Computed mutations in a nanobody against the acid stress protein IbaG

The binder covers a face of its target where a helical stretch, greasy but dotted with lysines, lies beside a strand and several loops. The target is IbaG from Buchnera aphidicola, a small protein of the BolA family. The binder is a nanobody, and both chains are numbered sequentially from their first residue.

Target sequence: MQLDKIQNTIKNQLNLKKVLISNHNNHFLITAIGNSFIGMNSLKRQKSIYKILMPYFLTKEIHAVQIQAYTVSEWDQKKFNEK

Starting binder sequence: DVQLVESGGGSVQAGGSLRLSCAASGKSLSRFIVGWFRQAPGKEREGVAAGVSKFGITYYADSVKGRFTVSLDNAENTVYLQMNSLKPEDTALYYCAAMETRATSRDRNDPHIYWGQGTQVTVSS

This is the structural model for those sequences.
Amino acid sequence: MQLDKIQNTIKNQLNLKKVLISNHNNHFLITAIGNSFIGMNSLKRQKSIYKILMPYFLTKEIHAVQIQAYTVSEWDQKKFNEK
Amino acid sequence: DVQLVESGGGSVQAGGSLRLSCAASGKSLSRFIVGWFRQAPGKEREGVAAGVSKFGITYYADSVKGRFTVSLDNAENTVYLQMNSLKPEDTALYYCAAMETRATSRDRNDPHIYWGQGTQVTVSS
């Protein structure tokens, strides 16, 4: 599994600041952070990432995906609140 | 669990069309990534088309792009594969699959893929 390649593909195609993928028992959590999400609701943000993942679903390399997509300020606020 | 039953396979001459159906019971397909896969004799099973109903996304292998169309009818809990301009190379056993995006039980280590029994498509010259 080449998670680094998938992370870079998402980051570059969506022009994001940061993309992190963690894998726990073939459940893939994708955290995507960037201001390209400004003006997008949650559904639209998730859709943009799913479009990039479709080839990997067809090869069955991934299929259990949870997406957390934030603008930079949303991410900063989330981390601040968790302290 | 979800159970998948394919239908619509058969024999057709090259250039013809067929429409495959995959009826699901147990759970709504709107919560799955639904795909069509095929296996020709002596070859590995390959992905043909996939859809994510929640987002209205479809994706196709290059070999079928422009000829095949996947669609989902949420009310009938059925996914379709419309196959046009069929070629002898499309001859295969066609399977639908529902790929679980999250485990339905925390007792399992991996999310499950549910498969249908397959329906044969034969395209003659």
């Amino acid at each position: 599994m080449q998670l680094d390649k998938i992370q870079n593909t998402i980051k570059n195609q969506l022009n994001l600041k940061k993309v992190l993928i963690s894998n726990h028992n073939n459940h893939f959590l994708i955290t995507a952070i960037g201001n390209s999400f400004i003006g997008m609701n949650s559904l639209k943000r998730q859709k943009s990432i799913y479009k990039i993942l479709m080839p990997y679903f067809l090869t069955k390399e991934i299929h259990a995906v949870q997406i957390q997509a934030y603008t930079v300020s949303e991410w900063d606020q989330k981390k601040f609140n968790e302290k | 669990d979800v159970q998948l039953v394919e239908s619509g396979g058969g024999s057709v001459q090259a250039g013809g069309s067929l429409r495959l159906s995959c009826a699901a019971s147990g759970k709504s397909l709107s919560r799955f990534i639904v795909g069509w896969f095929r296996q020709a004799p002596g070859k590995e099973r390959e992905g043909v088309a996939a859809g994510v109903s929640k987002f209205g996304i479809t994706y196709y292998a290059d070999s079928v792009k422009g000829r095949f169309t996947v669609s989902l009818d949420n009310a009938e809990n059925t996914v379709y594969l419309q196959m046009n301009s069929l070629k002898p190379e499309d001859t295969a056993l066609y399977y639908c699959a529902a790929m679980e995006t999250r485990a339905t039980s925390r007792d399992r280590n991996d999310p499950h893929i549910y498969w249908g029994q397959g329906t044969q498509v034969t395209v003659s010259s």

On the target, the helical part of this face includes Leu43, Gln46, Lys47, Tyr50, Lys51, Met54, Pro55 and Leu58. The strand part includes His27 and Val65 to Gln68, with Asn26, Lys60, His63 and Ala64 in loops. In the starting design, the binder's CDR2 lay on the helical part: Phe55 packed on Leu43, Gln46, Lys47 and Tyr50, Ile57 on Lys47, Tyr50, Lys51 and Met54, and Tyr59 on Met54, Pro55 and Leu58. CDR3 ran along the strand and loops, where Thr101 paired backbone to backbone with Val65 and Pro111 packed on Asn26, His27 and Ala64.

Nothing here was measured in a laboratory: the structures are models, and each mutation's effect was judged by how well a structure prediction model rated the interface. Each round was compared with the baseline, the best design so far.

Round 1. The mutations A50F, F55L and R102H together ranked far worse, and the baseline stayed. In the baseline, binder Phe55 packed on target Leu43, Gln46, Lys47 and Tyr50, and its backbone hydrogen bonded to Lys47. Ala50 and Arg102 made only light contact. The variant had no reliable predicted placement, so its new contacts are unknown. Leucine lacks phenylalanine's aromatic ring, which may have weakened the CDR2 anchor, but the three effects cannot be separated.

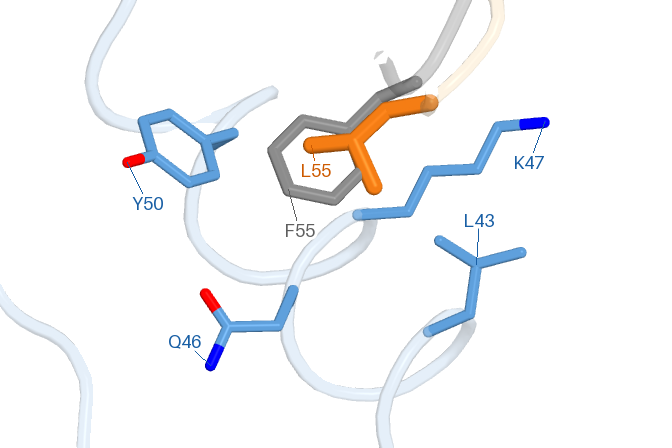
Close-up of F55L with target Leu43, Gln46, Lys47 and Tyr50; the old side chain is gray, the new one orange and the target's residues blue. Dashes in these pictures mark polar contacts in a single prediction; the text counts only contacts that most of the models share.

Round 2. I57P, Y59N and D110Q underperformed in silico, and the baseline was kept. The binder moved to a different pose. Ile57 had packed on target Lys47, Tyr50, Lys51 and Met54; Pro57 kept only a backbone hydrogen bond to Lys51. Tyr59 had packed on Met54, Pro55 and Leu58, whereas Asn59 hydrogen bonded to Gln13. Gln110 gained packing and a hydrogen bond at His63. The likely cost was the loss of large nonpolar and aromatic surface in CDR2.

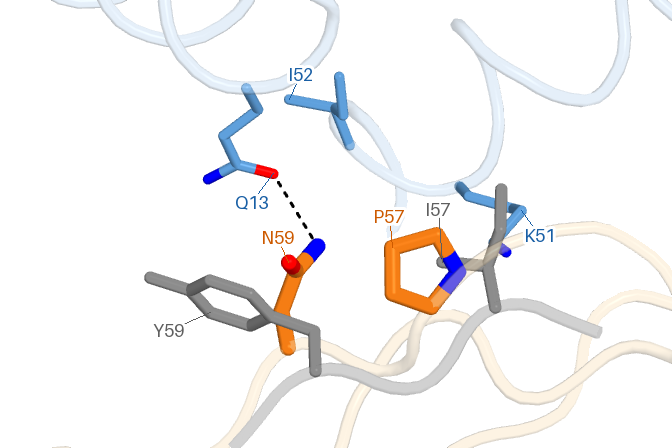
Close-up of I57P and Y59N, with the old binder laid onto the new pose, and target Gln13, Lys51 and Ile52.

Round 3. With T101Y, R106K and P111K, predicted affinity was essentially unchanged, so the baseline was not replaced. Tyr101 kept the backbone pairing with target Val65 and added packing on Tyr50 and Phe57. Lys111 lost all of Pro111's packing on Asn26, His27 and Ala64, while residue 106 had no steady contact in either form. The aromatic gain at 101 may have offset the loss at 111.

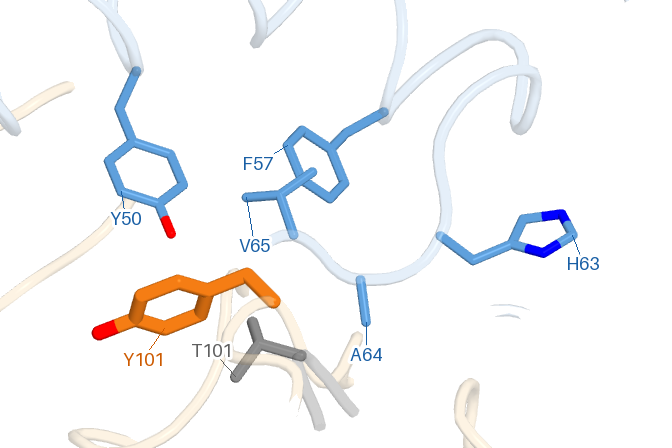
Close-up of T101Y with target Tyr50, Phe57, His63, Ala64 and Val65.

Round 4. A50G, I57V and T101S were expected to reduce affinity greatly, and the baseline stood. Before the change, binder Ile57 packed on target Lys47, Tyr50, Lys51 and Met54, Thr101 paired with Val65 through the backbone, and Ala50 lightly met Met54 and Leu58. No trustworthy pose emerged for the variant. All three replacements are smaller, so lost packing is a plausible but unproven cause.

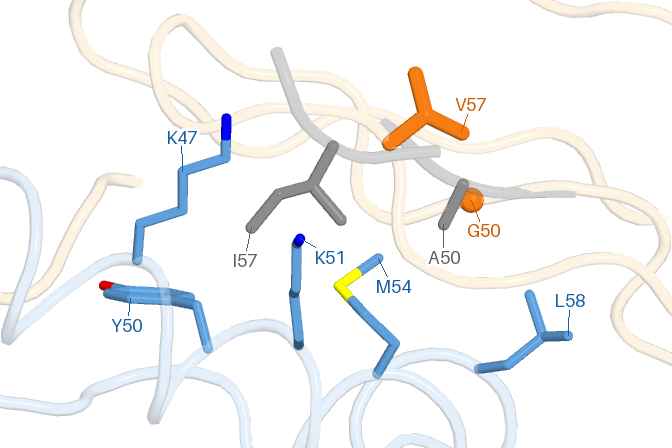
Close-up of I57V and A50G, with the variant laid onto the earlier design's pose, and target Lys47, Tyr50, Lys51, Met54 and Leu58.

Round 5. Y59H, N109F and P111T caused a large fall in predicted affinity, leaving the baseline in place. Binder Tyr59 had covered target Met54, Pro55 and Leu58, and Pro111 had packed on Asn26, His27 and Ala64; Asn109 only grazed Asn25 and His27. The model could not place the variant dependably. Losing tyrosine's large ring from a greasy patch may have contributed, though no single mutation can be blamed.

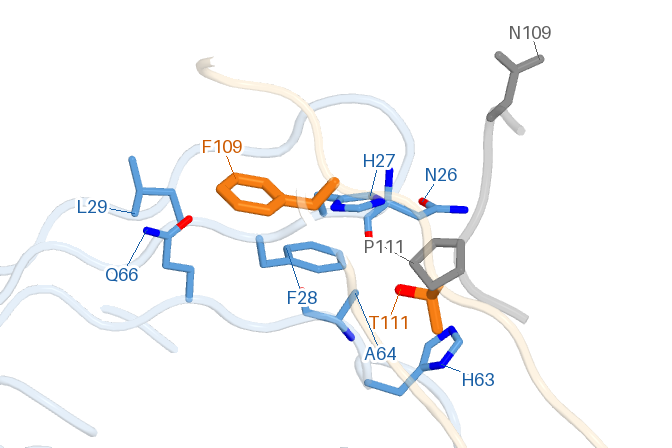
Close-up of P111T and N109F, with the variant laid onto the earlier design's pose, and target Asn26, His27, Phe28, Leu29, His63, Ala64 and Gln66.

Round 6. S105P, N109P and D110E ranked better, and all three were carried into a new baseline. Pro109's backbone hydrogen bonded to target His27, where Asn109 had made only light contact. Glu110 packed on and hydrogen bonded to Asn26, while Asp110 had merely touched Asn25. Pro105, like Ser105, had no steady contact. Glutamate's longer side chain may have helped it reach Asn26, but the gain belongs to the trio.

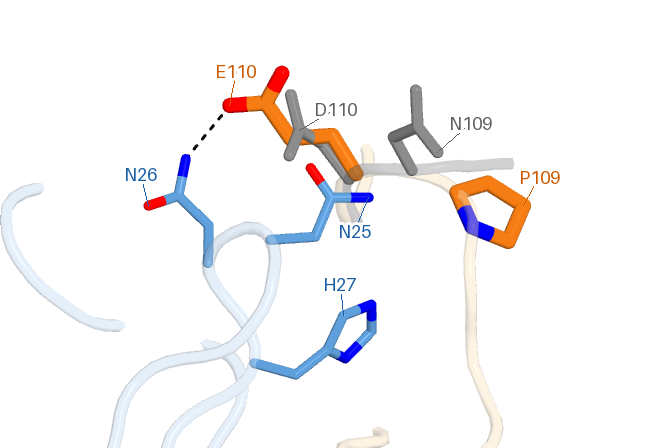
Close-up of D110E and N109P with target Asn25, Asn26 and His27.

Round 7. A50G, A103V and E110L together ranked far worse, and the baseline was retained. Binder Ala103 had packed on target Val65, Glu110 had held Asn26 by packing and a hydrogen bond, and Ala50 had lightly met Met54 and Leu58. The variant's position could not be predicted with confidence. Leucine's side chain cannot hydrogen bond, so the link to Asn26 was probably lost, but the other two mutations may matter as much.

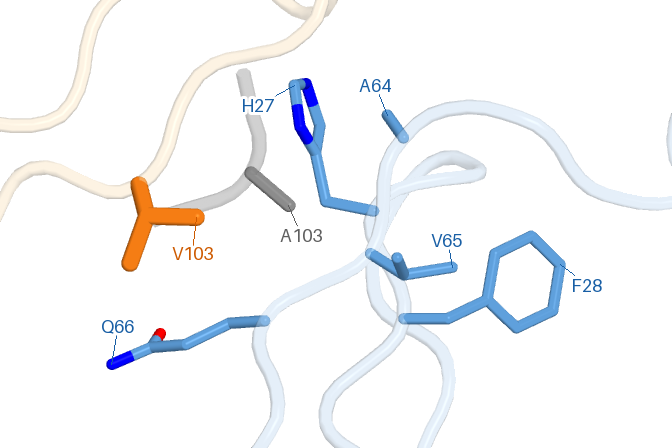
Close-up of A103V, with the variant laid onto the earlier design's pose, and target His27, Phe28, Ala64, Val65 and Gln66.

Round 8. M99R, A103F and I113A strongly underperformed in silico, so the baseline did not move. Met99 had packed on target His63, Ala103 on Val65, and Ile113 on Lys60 and His63. No dependable arrangement was predicted afterwards. Phenylalanine is far bulkier than alanine and may have crowded the space near Val65; the contacts cannot separate this from the changes at 99 and 113.

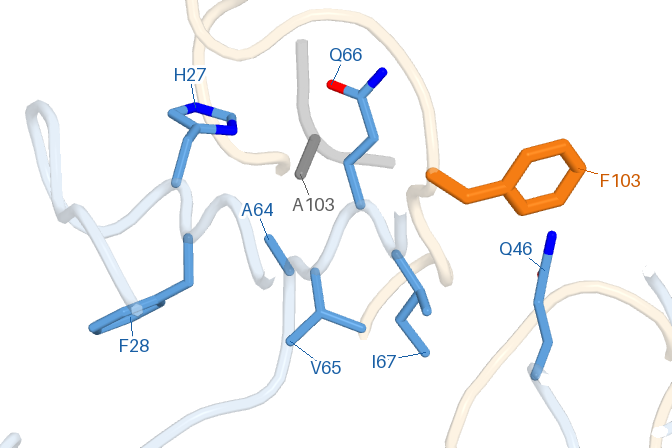
Close-up of A103F, with the variant laid onto the earlier design's pose, and target His27, Phe28, Gln46, Ala64, Val65, Gln66 and Ile67.

Round 9. F55D, P105R and P111S brought a large drop in predicted affinity, and the baseline held. Binder Phe55 had packed on target Leu43, Gln46, Lys47 and Tyr50, and Pro111 on Asn26, His27, His63 and Ala64; Pro105 had no steady contact. The modelled complex became unreliable. Aspartate carries a charge suited to nearby Lys47 but lacks the aromatic surface that met Leu43 and Tyr50, a possible reason for the decline.

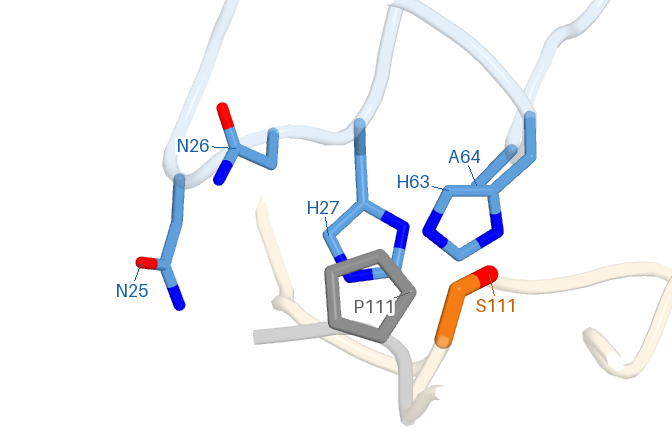
Close-up of P111S, with the variant laid onto the earlier design's pose, and target Asn25, Asn26, His27, His63 and Ala64.

Round 10. I33V, Y59R and P111D were expected to reduce affinity greatly; the baseline remained. Ile33 had packed on target Phe57 and His63, Tyr59 on Met54, Pro55 and Leu58, and Pro111 on Asn26, His27, His63 and Ala64. With the variant's pose uncertain, the new contacts cannot be read. Replacing tyrosine's ring with a charged chain beside nonpolar residues is a reasonable suspect.

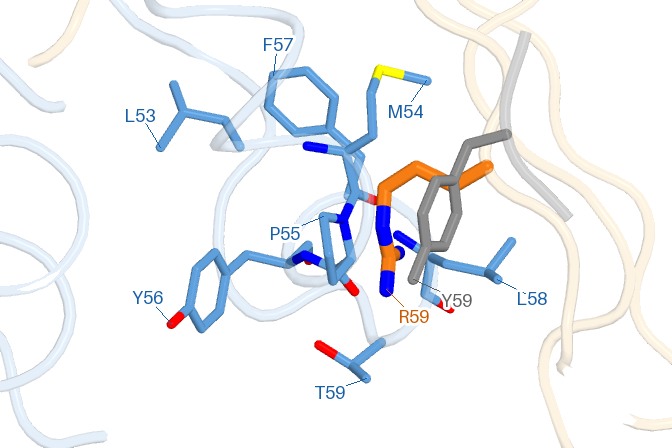
Close-up of Y59R, with the variant laid onto the earlier design's pose, and target Leu53, Met54, Pro55, Tyr56, Phe57, Leu58 and Thr59.

Round 11. V52L, T101I and R102P outperformed the baseline in silico and were all carried forward. The pose shifted. Leu52 kept Val52's packing on target Tyr50 but not on Met54, and Ile101 gave up the backbone pairing with Val65 while packing on Tyr50. Pro102 made only light contact, without Arg102's backbone hydrogen bond to His27. Elsewhere, Ile33 gained Tyr50 and Met54. More nonpolar contact around Tyr50 may explain the improvement.

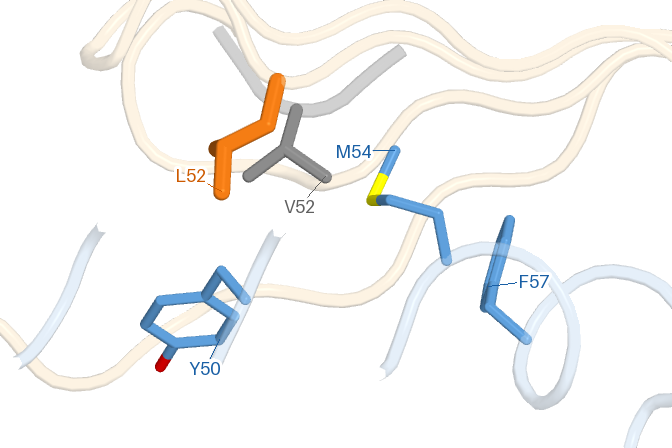
Close-up of V52L with target Tyr50, Met54 and Phe57.

Round 12. I57V, R106G and I113F ranked worse, and the baseline was unchanged. Val57 retained target Lys47, Lys51 and Met54 but lost Tyr50, as might be expected of a smaller side chain. Gly106 gained a backbone hydrogen bond to Gln66. Phe113 only skimmed Phe57 and His63, on which Ile113 had packed. The new hydrogen bond did not make up for the combined changes.

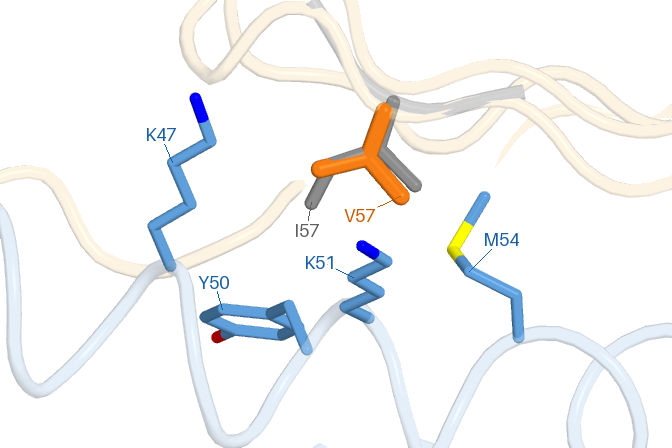
Close-up of I57V with target Lys47, Tyr50, Lys51 and Met54.

Round 13. With D107E, R108P and E110D, predicted affinity rose, and the trio entered the baseline; position 110 was thus aspartate again. Glu107 preserved the backbone hydrogen bond to target Gln66. Pro108 lost Arg108's packing on His27, and Asp110 barely met Ala64. Nearby, Pro105 gained packing on Gln46 and Pro109 on Val65, while Met99 lost Ile62 and Ile113 lost His63. These mixed changes do not clearly explain the gain.

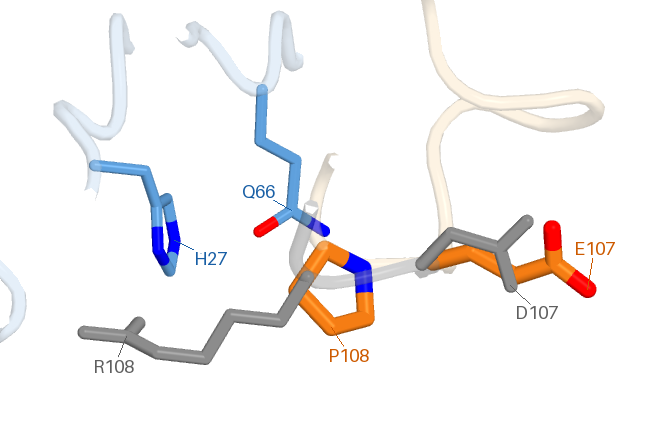
Close-up of R108P and D107E with target His27 and Gln66.

Round 14. I57F, M99Y and P109I ranked far worse, and the baseline stayed. Binder Ile57 had packed on target Tyr50, Lys51 and Met54, Met99 on Phe57, His63 and Ala64, and Pro109 on His27, Ala64, Val65 and Gln66. No credible pose replaced that arrangement. The larger rings at 57 and 99 may have fitted poorly, but the contribution of P109I is equally open.

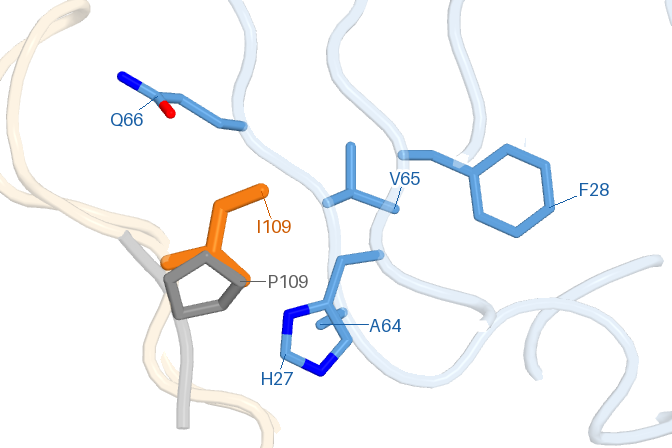
Close-up of P109I with target His27, Phe28, Ala64, Val65 and Gln66.

Round 15. L52Q, F55L and P111L sharply lowered predicted affinity, so the baseline was kept. Gln52 lost Leu52's packing on target Tyr50. Leu55 kept Leu43, Lys47, Tyr50 and the backbone hydrogen bond to Lys47, but lost Gln46. Leu111 exchanged Asn26 for His27. A polar side chain at 52 and a missing ring at 55 both plausibly weakened the hold on the helical surface.

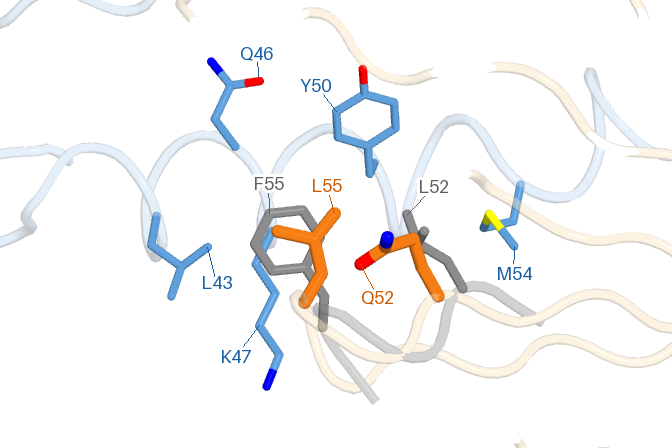
Close-up of F55L and L52Q with target Leu43, Gln46, Lys47, Tyr50 and Met54.

Round 16. Y59I, P108L and P109R fell far below the baseline in predicted affinity and were not adopted. Ile59 still packed on target Met54, Pro55 and Leu58, so contact identity alone does not explain the result. Arg109 merely touched His27, losing Pro109's packing there and on Ala64, Val65 and Gln66; Leu108 remained a light contact. Loss of the nonpolar contact at 109 is one likely contributor, alongside the missing ring at 59.

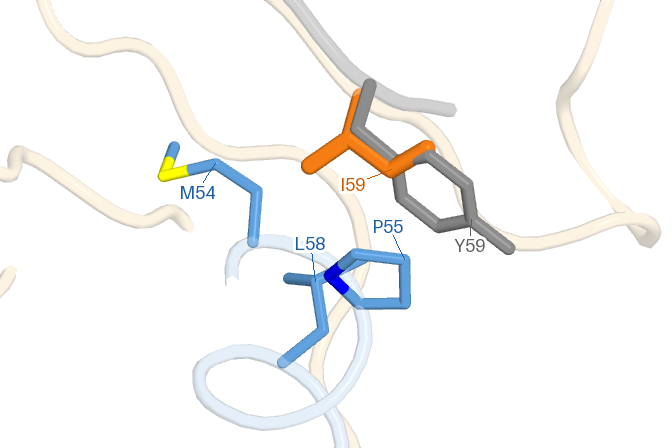
Close-up of Y59I with target Met54, Pro55 and Leu58.

The overall best was the design from Round 13, which ranked far better than the start. It differs by V52L, T101I, R102P, S105P, D107E, R108P and N109P.

Final binder sequence: DVQLVESGGGSVQAGGSLRLSCAASGKSLSRFIVGWFRQAPGKEREGVAAGLSKFGITYYADSVKGRFTVSLDNAENTVYLQMNSLKPEDTALYYCAAMEIPATPREPPDPHIYWGQGTQVTVSS

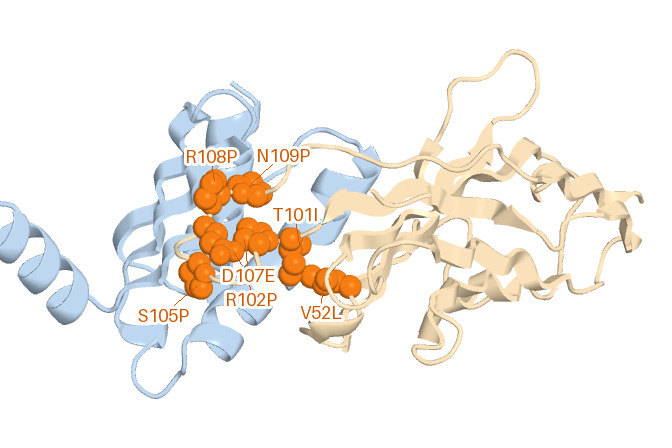
The whole final complex, with the target pale blue, the binder pale orange and the side chains that differ from the start shown as orange spheres.

What this target wants from a binder

The predictions favor a nonpolar and aromatic CDR2 over the helical surface. Phe55 and Tyr59 appear to be its anchors: every replacement tried at either position came in a round that ranked worse or far worse, even when many contacts survived. Isoleucine is favored at 57, where proline, valine and phenylalanine all accompanied losses. At 52, leucine came with a gain and glutamine with a large loss. Small Ala50 is best left alone, since neither glycine nor phenylalanine appeared in a successful round.

In CDR3, the predictions favor a nonpolar residue at 101 facing target Tyr50, and proline at 109 against His27, Ala64, Val65 and Gln66. Prolines at 102, 105 and 108 also arrived with gains, though their own contacts do not show why. Backbone hydrogen bonds from residues 105 to 107 to Gln66 complete the final model's hold on the strand. Pro111 is a cautious choice: lysine there came in a neutral round, and four other replacements came in poor ones.

The predictions advise against charged or polar side chains at 55 and 59, and against added bulk at 103. Because mutations always came in threes, these remain leads about positions, not proof of any single effect.